# Mutating a minibinder against a blue copper protein

The target is a blue (type 1) copper domain-containing protein from Gammaproteobacteria.

Target sequence: MPNKSRARFITSIFILAFSFGVAQAGEHEIGMAGWEFNPAELTITAGETVVWYNDDDTNHDIAFEIEFENAPTLEKPHKVRSTKRYAMTFNQPGIYRYTCKIHRDYDMKGVIIVKEADK

Starting binder sequence: DDLIDDIIEILEELDDIIEDMINATSRKIREIEESDDGNDREENRLFILIKRLDSIDFVVDDQIEELQ

In silico complex, binder last:
């Protein structure tokens, strides 16, 4: 019969290996709740991804004040319905100000600060 | 097809009007929330209006997608 002590050692090793195998993505979440972006200011590194989640029961959108890449703009905002997500990867350093266009007069706005990737 | 293109344009204009109404309503809600008056009944009515406008906007958006 196999020794129970050996089985416990094997199980412990697998648990440790599995725990270390979880990759940390360069992915950041912004909640849309209470008609605010949470957090309203987010700093990331170039190449990282931002995911917006609509945790309100009303619609929201994402509209950037300047044109860059394929980002949604005030003329073509990206709608995010309740419980839906929207993701963008930011490849260039810069300061990217945005708003929820349909709640702009509620002052629902945010900023993504993108820093250069390290050396 | 000129007729379908014209309908899409009209639906896009309607979508803009609905979204402007939502935005103006949200401004009023913010004014109430910043006020010391505490007009909760009016605020609730305006939230109900926004949810109705959201529903109309959804139908308009769906029709635009269907015609494309």
């Amino acid at each position: 019969m196999p020794n129970k002590s050996r089985a416990r050692f094997i199980t412990s090793i697998f648990i440790l290996a599995f725990s270390f195998g979880v990759a940390q993505a360069g992915e950041h979440e912004i909640g849309m709740a209470g008609w605010e972006f949470n957090p309203a200011e987010l700093t990331i590194t170039a190449g990282e991804t931002v995911v917006w989640y609509n945790d309100d029961d009303t619609n929201h959108d994402i509209a950037f004040e300047i044109e860059f890449e394929n980002a949604p703009t005030l003329e073509k905002p990206h709608k995010v319905r309740s419980t839906k997500r929207y993701a963008m990867t930011f490849n260039q350093p810069g300061i990217y100000r945005y708003t929820c266009k349909i709640h702009r007069d509620y002052d629902m706005k945010g900023v993504i600060i993108v820093k250069e990737a390290d050396k | 097809d000129d007729l379908i293109d014209d309908i899409i344009e009209i639906l896009e204009e309607l979508d803009d009007i609905i979204e402007d109404m939502i935005n103006a309503t949200s401004r009023k809600i913010r004014e109430i929330e910043e006020s010391d008056d505490g007009n909760d009944r009016e605020e609730n009515r305006l939230f109900i209006l926004i949810k109705r406008l959201d529903s109309i906007d959804f139908v308009v958006d769906d029709q635009i997608e269907e015609l494309q």

Every structure here is computed, and every verdict rests on a predicted interface score rather than a measured affinity.

## Mutant 1

Q: How does Ile29Tyr, in the binder's first helix, compare with the starting design?

A: It underperforms the starting design, its parent, by a wide margin in silico. Ile29 rests against the target's Trp35, whereas the tyrosine mutant cannot be placed reliably on the target. A long, rigid phenol may not fit where the compact isoleucine sits.

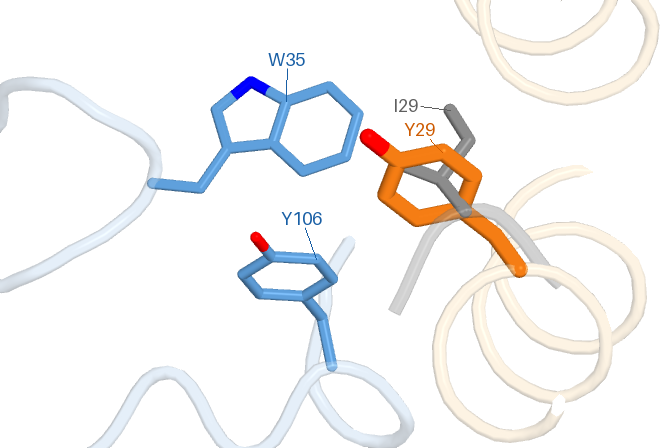
Ile29Tyr beside target Trp35 and Tyr106, with the old side chain gray, the new one orange and target residues blue. Only one of the repeated predictions is pictured each time, with dashes for its possible hydrogen bonds; the text follows the consensus of the predictions, so the two can differ.

## Mutant 2

Q: What happens with Ile50Thr and Phe58Leu, both in the second helix?

A: The pair is predicted to be very harmful. In the parent, Ile50 touches target Trp35 and Thr58, and Phe58 lies against target Arg81. The mutant has no dependable binding mode. Threonine offers the tryptophan less nonpolar surface and leucine removes an aromatic face, but their effects cannot be separated.

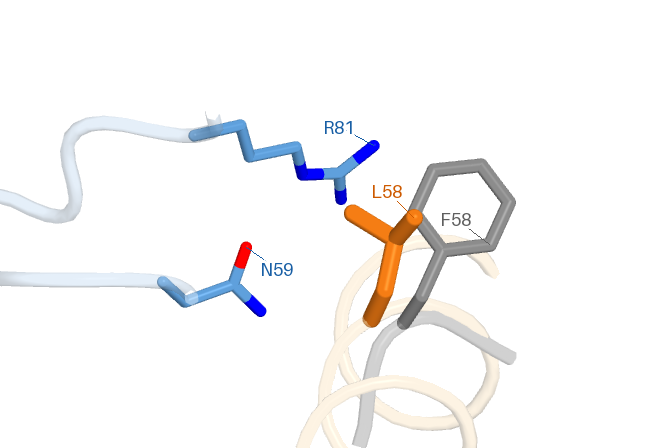
Phe58Leu with target Asn59 and Arg81.

## Mutant 3

Q: What does lengthening a second-helix side chain with Asp54Glu do?

A: The mutant is inferior by the score. Asp54 touches target Asn59 and hydrogen-bonds to its backbone, while Glu54 makes its contact and hydrogen bond with target Thr58 instead. Binder Arg30 gains contact with target Asp107, and binder Asp62 pairs with target Arg81, but binder Glu19 approaches the like-charged target Asp61. Since the charge at position 54 is unchanged, the shorter reach probably suits this loop better.

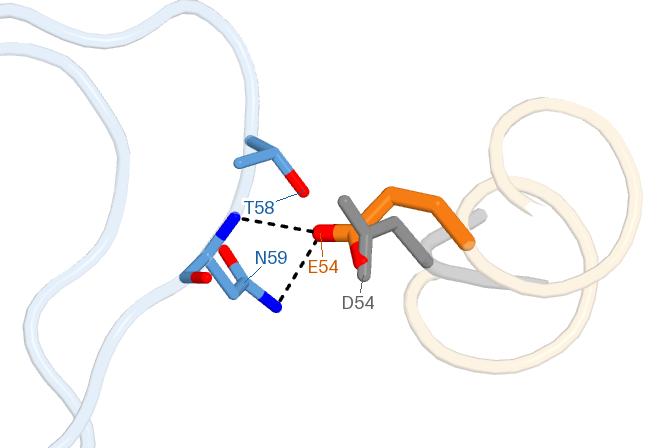
Asp54Glu with target Thr58 and Asn59.

## Mutant 4

Q: How does the charge reversal Glu19Arg, in the first helix, fare?

A: It underperforms badly in silico. Glu19 forms a salt bridge with target Lys79 and leans on target Ile102. Arginine keeps the Ile102 contact but loses the bridge, which suggests that packing alone does not replace an acid near this lysine.

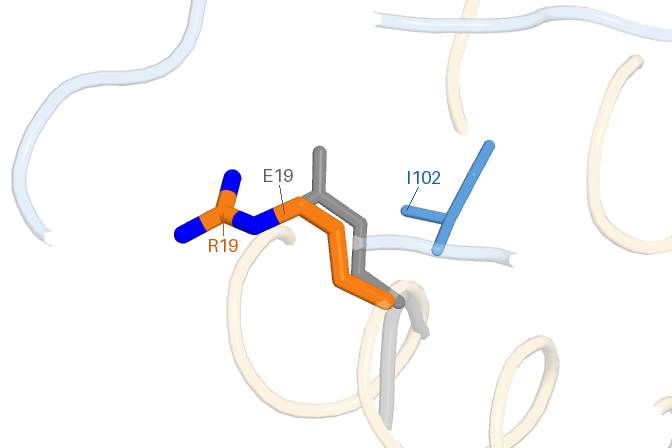
Glu19Arg with target Ile102.

## Mutant 5

Q: What is the effect of Ile50Glu in the second helix?

A: It is far inferior by the score. The parent's isoleucine fits against target Trp35 and Thr58, and with glutamate the prediction finds no convincing complex. Holding a carboxylate against a tryptophan, partly out of water, is probably costly. This single mutation supports a need for nonpolar character at position 50.

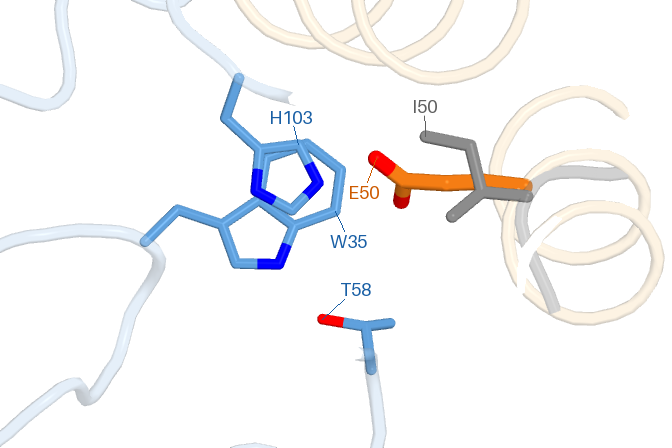
Ile50Glu with target Trp35, Thr58 and His103.

## Mutant 6

Q: How does the binder respond to Asn23Asp in the first helix with Phe47Val in the second?

A: Together they are predicted to be strongly harmful. Asn23 touches target Ile102 and Asp105, and hydrogen-bonds to the Asp105 side chain and to the backbone of Ile102, Arg104 and Asp105. Phe47 lies on target Trp35. The mutant's placement is uncertain. Aspartate lacks the amide hydrogen-bond donor and valine is much smaller than phenylalanine, so either could be responsible.

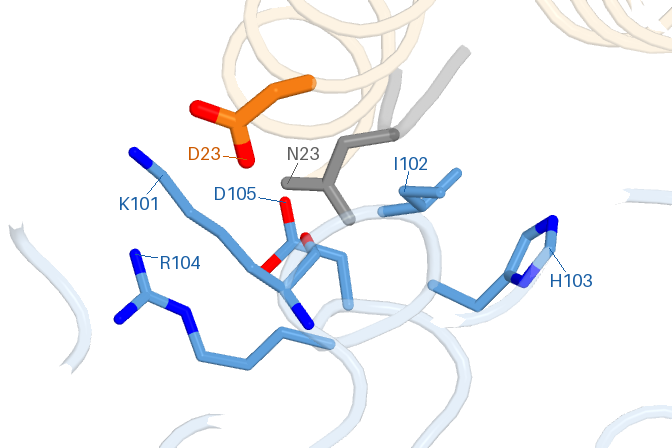
Asn23Asp with the target loop and helix from Lys101 to Asp105.

## Mutant 7

Q: What follows from Arg30Gln in the first helix?

A: The mutant falls far short of the parent, underperforming in silico. Arg30 lies along target Tyr106 and hydrogen-bonds to its backbone. With glutamine, no trustworthy arrangement emerges. The smaller side chain may cover too little of the tyrosine ring.

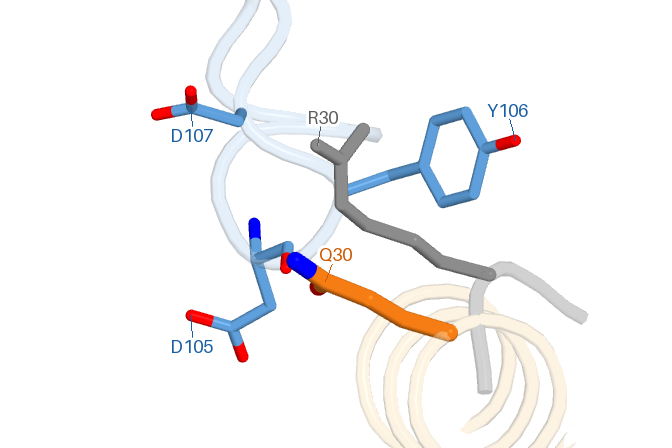
Arg30Gln with target Asp105, Tyr106 and Asp107.

## Mutant 8

Q: How does Asn23Glu perform on its own?

A: By the score it is greatly inferior. The parent's hydrogen bonds to target Ile102, Arg104 and Asp105 give way to an unresolved binding mode. Glutamate is longer than asparagine, lacks its side-chain donor and brings negative charge toward target Asp105. Any of these could upset a closely fitted polar site.

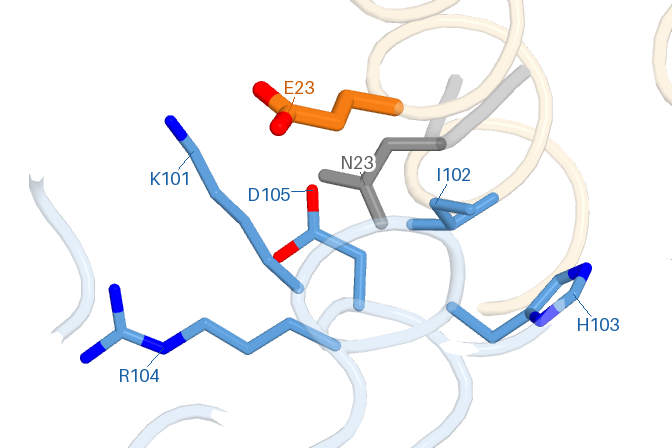
Asn23Glu with target residues Lys101 through Asp105.

## Mutant 9

Q: What comes of Phe58Gln in the second helix?

A: It outperforms the parent in silico and becomes the new parent. Phe58 rests on target Arg81, whereas Gln58 only grazes target Asp57, Thr58, Asn59 and Arg81. Binder Arg30 gains a salt bridge with target Asp107, binder Asp54 shifts from target Asn59 to Thr58, and binder Glu19 nears the like-charged target Asp61. A flexible amide may suit this polar patch better than a bulky ring, though these mixed changes do not fully explain the gain.

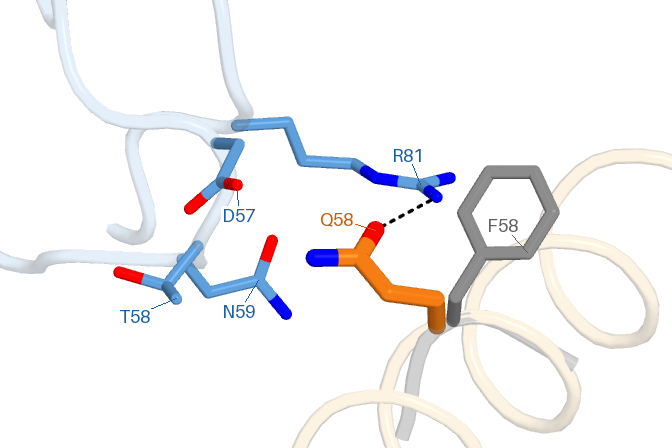
Phe58Gln with target Asp57, Thr58, Asn59 and Arg81.

## Mutant 10

Q: With Gln58 in place, what do Glu33Asn in the first helix and Phe47Pro in the second do?

A: They are predicted to be harmful. Glu33 touches and hydrogen-bonds to target Tyr106, which the shorter asparagine hardly reaches. Phe47 contacts target Trp35 and Pro2, while proline makes no lasting contact and may distort the helix. Binder Asn23 also loses its backbone hydrogen bond with target Ile102. Neither mutation can be blamed alone.

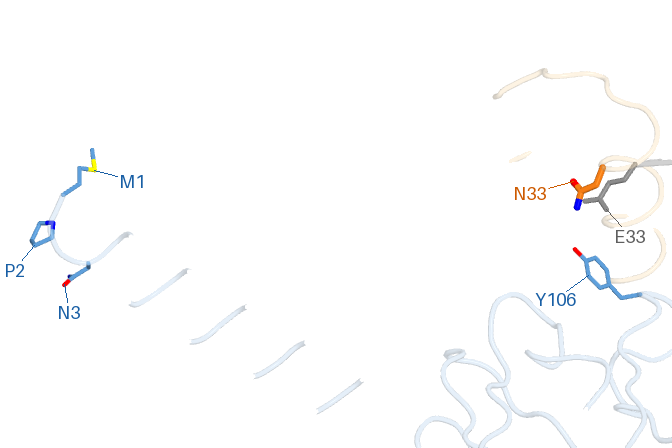
Glu33Asn with target Tyr106 and residues Met1 to Asn3.

## Mutant 11

Q: How does Glu19Asp in the first helix combine with Gln58Glu in the second?

A: The combination underperforms severely in silico. In the parent, Glu19 reaches target Lys79 and Ile102, and Gln58 brushes the patch around target Asp57 and Arg81. The mutant cannot be positioned with confidence. Aspartate may be too short to keep the contacts of Glu19, or the extra charge at position 58 may be unwelcome near target Asp57.

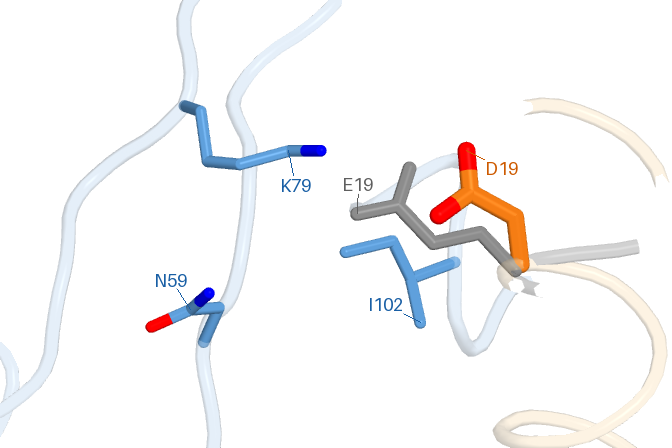
Glu19Asp with target Asn59, Lys79 and Ile102.

## Mutant 12

Q: What does reversing a first-helix charge with Arg30Glu do?

A: The mutation is predicted to be highly harmful. Arg30 now rests on target Tyr106 and pairs with target Asp107, but the glutamate mutant yields no credible complex. Like glutamine, glutamate offers the ring less surface, and it may also be repelled by target Asp105 and Asp107.

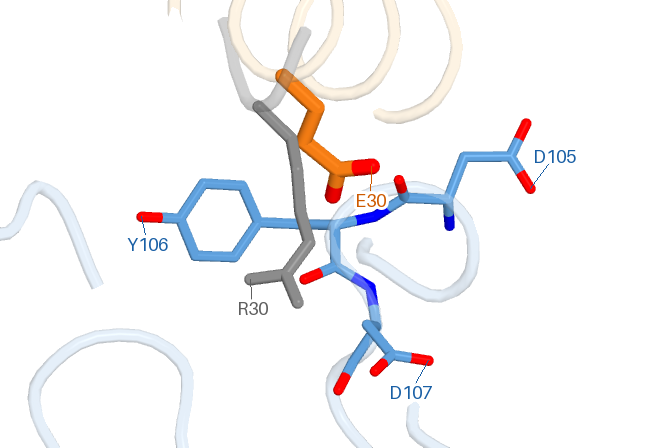
Arg30Glu with target Asp105, Tyr106 and Asp107.

## Mutant 13

Q: How does Lys51Ala, in the second helix, compare with the parent?

A: It is much inferior by the score. Lys51 forms a salt bridge with target Asp57, and the alanine mutant has no well-defined placement. A methyl group supplies neither reach nor charge, so this ion pair may help hold the second helix against the target loop.

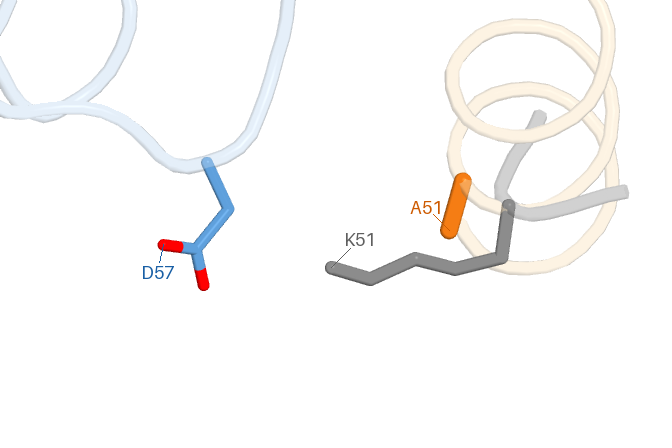
Lys51Ala with target Asp57.

## Mutant 14

Q: What happens when Asn23Gln lengthens this first-helix amide?

A: The mutant underperforms heavily in silico. Asn23 fits against target Ile102 and Asp105 within its hydrogen-bond network, while glutamine leaves the complex uncertain. This mutation keeps the neutral amide, so charge cannot be the whole problem at position 23. Both glutamine and glutamate are probably too long for the site.

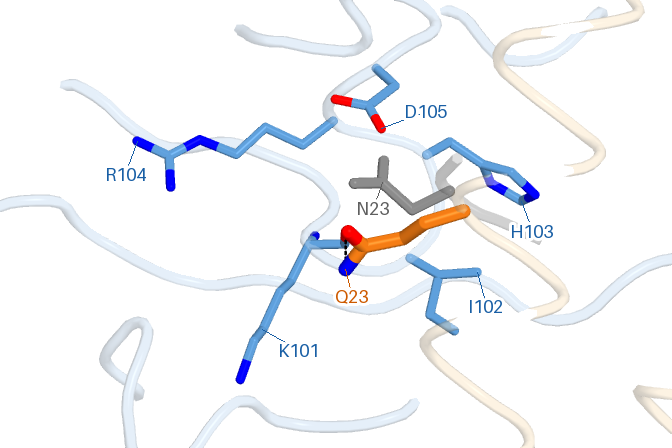
Asn23Gln with target residues Lys101 through Asp105.

## Mutant 15

Q: What is the result of Ser26His with Glu33Asp, both in the first helix?

A: The score rates this mutant far inferior. Ser26 nestles against target Trp35 and Tyr106, and Glu33 hydrogen-bonds to that tyrosine. No reliable binding mode remains. Histidine may crowd a space suited to serine, and aspartate may fall short of the tyrosine, but neither is tested alone.

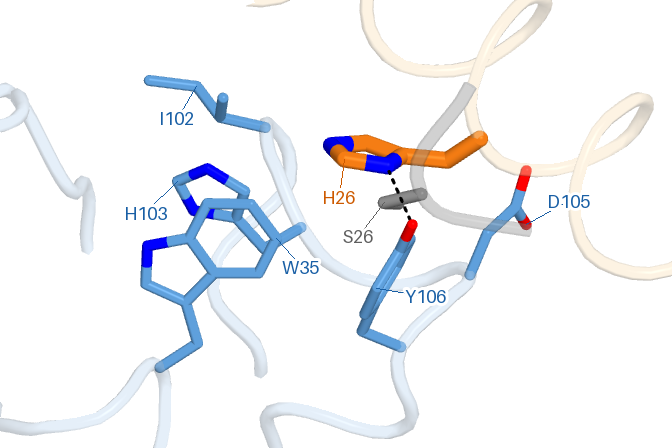
Ser26His with target Trp35, Ile102, His103, Asp105 and Tyr106.

## Mutant 16

Q: How does Asn23Gln fare alongside Asp57Leu in the binder's second helix?

A: The pair is predicted to be very harmful. In the parent, Asn23 bonds to the target segment from Ile102 to Asp105, and binder Asp57 hydrogen-bonds to target Asn59, which a leucine side chain cannot do. The mutant's position is unresolved. Asn23Gln alone already causes a large drop, so this shows only that leucine does not rescue it.

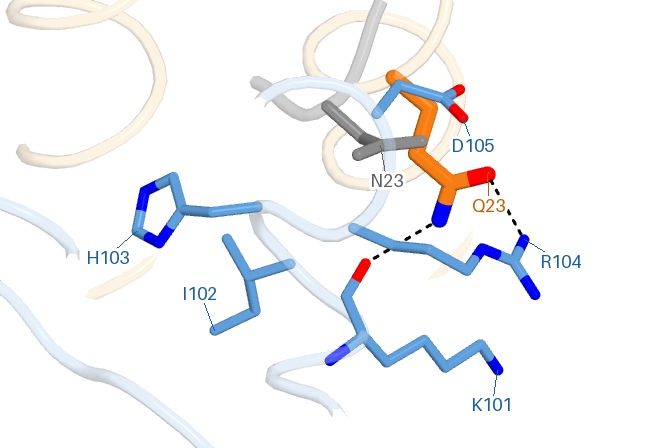
Asn23Gln with target Lys101, Ile102, His103, Arg104 and Asp105.

## Mutant 17

Q: What does Asp54Pro do in the second helix?

A: In silico, it underperforms by a large margin. Asp54 touches target Thr58 in this parent, and the proline mutant has no dependable fit. Proline removes both the carboxylate and a backbone hydrogen-bond donor, and may bend the helix that carries binder Ile50 and Lys51.

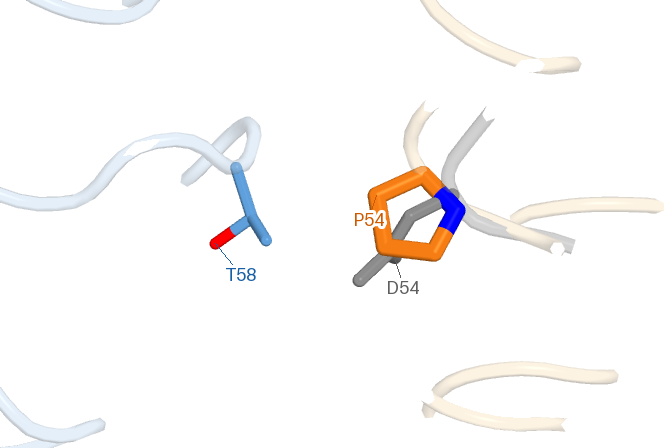
Asp54Pro with target Thr58.

## Mutant 18

Q: How does the nonpolar mutation Glu19Ile perform in the first helix?

A: It is inferior by the score, though less drastically than arginine was. Ile19 keeps the contact with target Ile102 and removes the like charge near target Asp61, but both position 19 and binder Asp15 lose their salt bridges with target Lys79. Binder Asn23 loses its hold on Ile102 and gains a hydrogen bond to the backbone of target Lys101, while binder Asp54 regains target Asn59. The lysine pairing appears to be worth more than relief from repulsion.

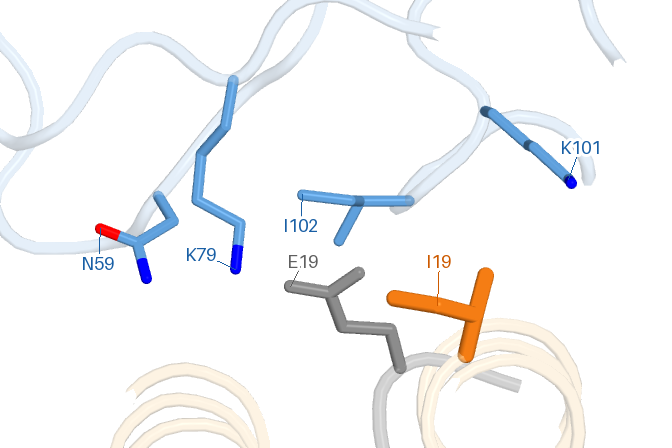
Glu19Ile with target Asn59, Lys79, Lys101 and Ile102.

## Mutant 19

Q: What follows from Arg30Tyr in the first helix with Asn44Glu in the second?

A: This mutant is superior by the score, and both mutations are kept. Tyr30 lies against target Tyr106 as arginine did, but without the salt bridge to target Asp107. Neither residue at position 44 makes steady contact with the target.

Elsewhere, binder Ser26 moves from target Tyr106 to His103, binder Ile50 and Asp54 gain contact with target Thr58 and Asn59 respectively, and binder Phe47 leaves target Pro2. Binder Glu19 is no longer close to target Asp61. Broad packing on Tyr106 would explain why arginine and tyrosine fare better than glutamine and glutamate, but Glu44 may contribute indirectly, so the credit belongs to the pair.

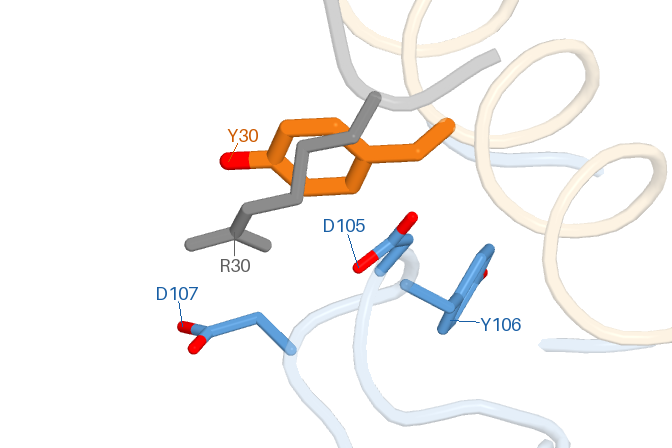
Arg30Tyr with target Asp105, Tyr106 and Asp107.

## The resulting design

The best design is mutant 19, which carries Arg30Tyr, Asn44Glu and Phe58Gln. It far outperforms the starting design in silico, and its interface is predicted with confidence.

Final binder sequence: DDLIDDIIEILEELDDIIEDMINATSRKIYEIEESDDGNDREEERLFILIKRLDSIDQVVDDQIEELQ

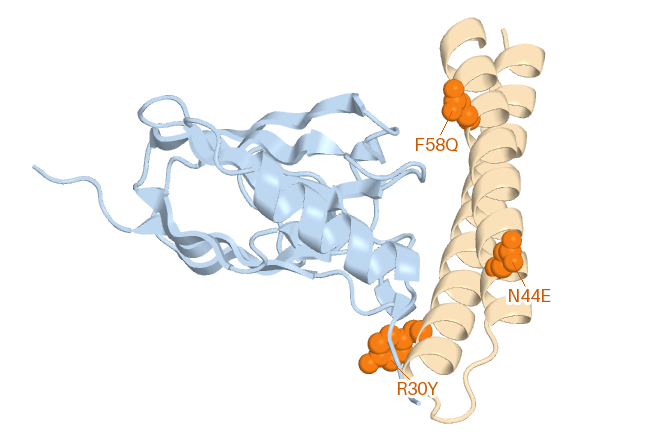
The whole final complex, with the target pale blue, the binder pale orange and the side chains that differ from the start as orange spheres.

## What the predictions favor

Around target Trp35, the predictions favor nonpolar packing from binder Ile29, Phe47 and Ile50, with a small Ser26 alongside. Against target Tyr106, they favor a large side chain at binder position 30, which need not be positive, and the reach of Glu33. The evidence for positions 26, 33 and 47 comes only from double mutants.

At the target segment from Ile102 to Asp105, binder Asn23 is preferred over every replacement tried, apparently for its short amide. Binder Ile22 and Arg27 flank it, touching target Ile102 and pairing with target Asp105 respectively.

Complementary charges complete the modelled interface. Binder Asp15, Glu19, Asp57 and Asp61 surround target Lys79, binder Lys51 pairs with target Asp57, and binder Asp62 pairs with target Arg81. A short Asp54 on the binder suits target Asn59, and a neutral, polar Gln58 suits the patch beside target Arg81.

The predictions disfavor tyrosine at binder position 29, an acid at 50, a longer side chain at 23, glutamine or glutamate at 30, proline within the second helix, and removal of the charges at 19 and 51.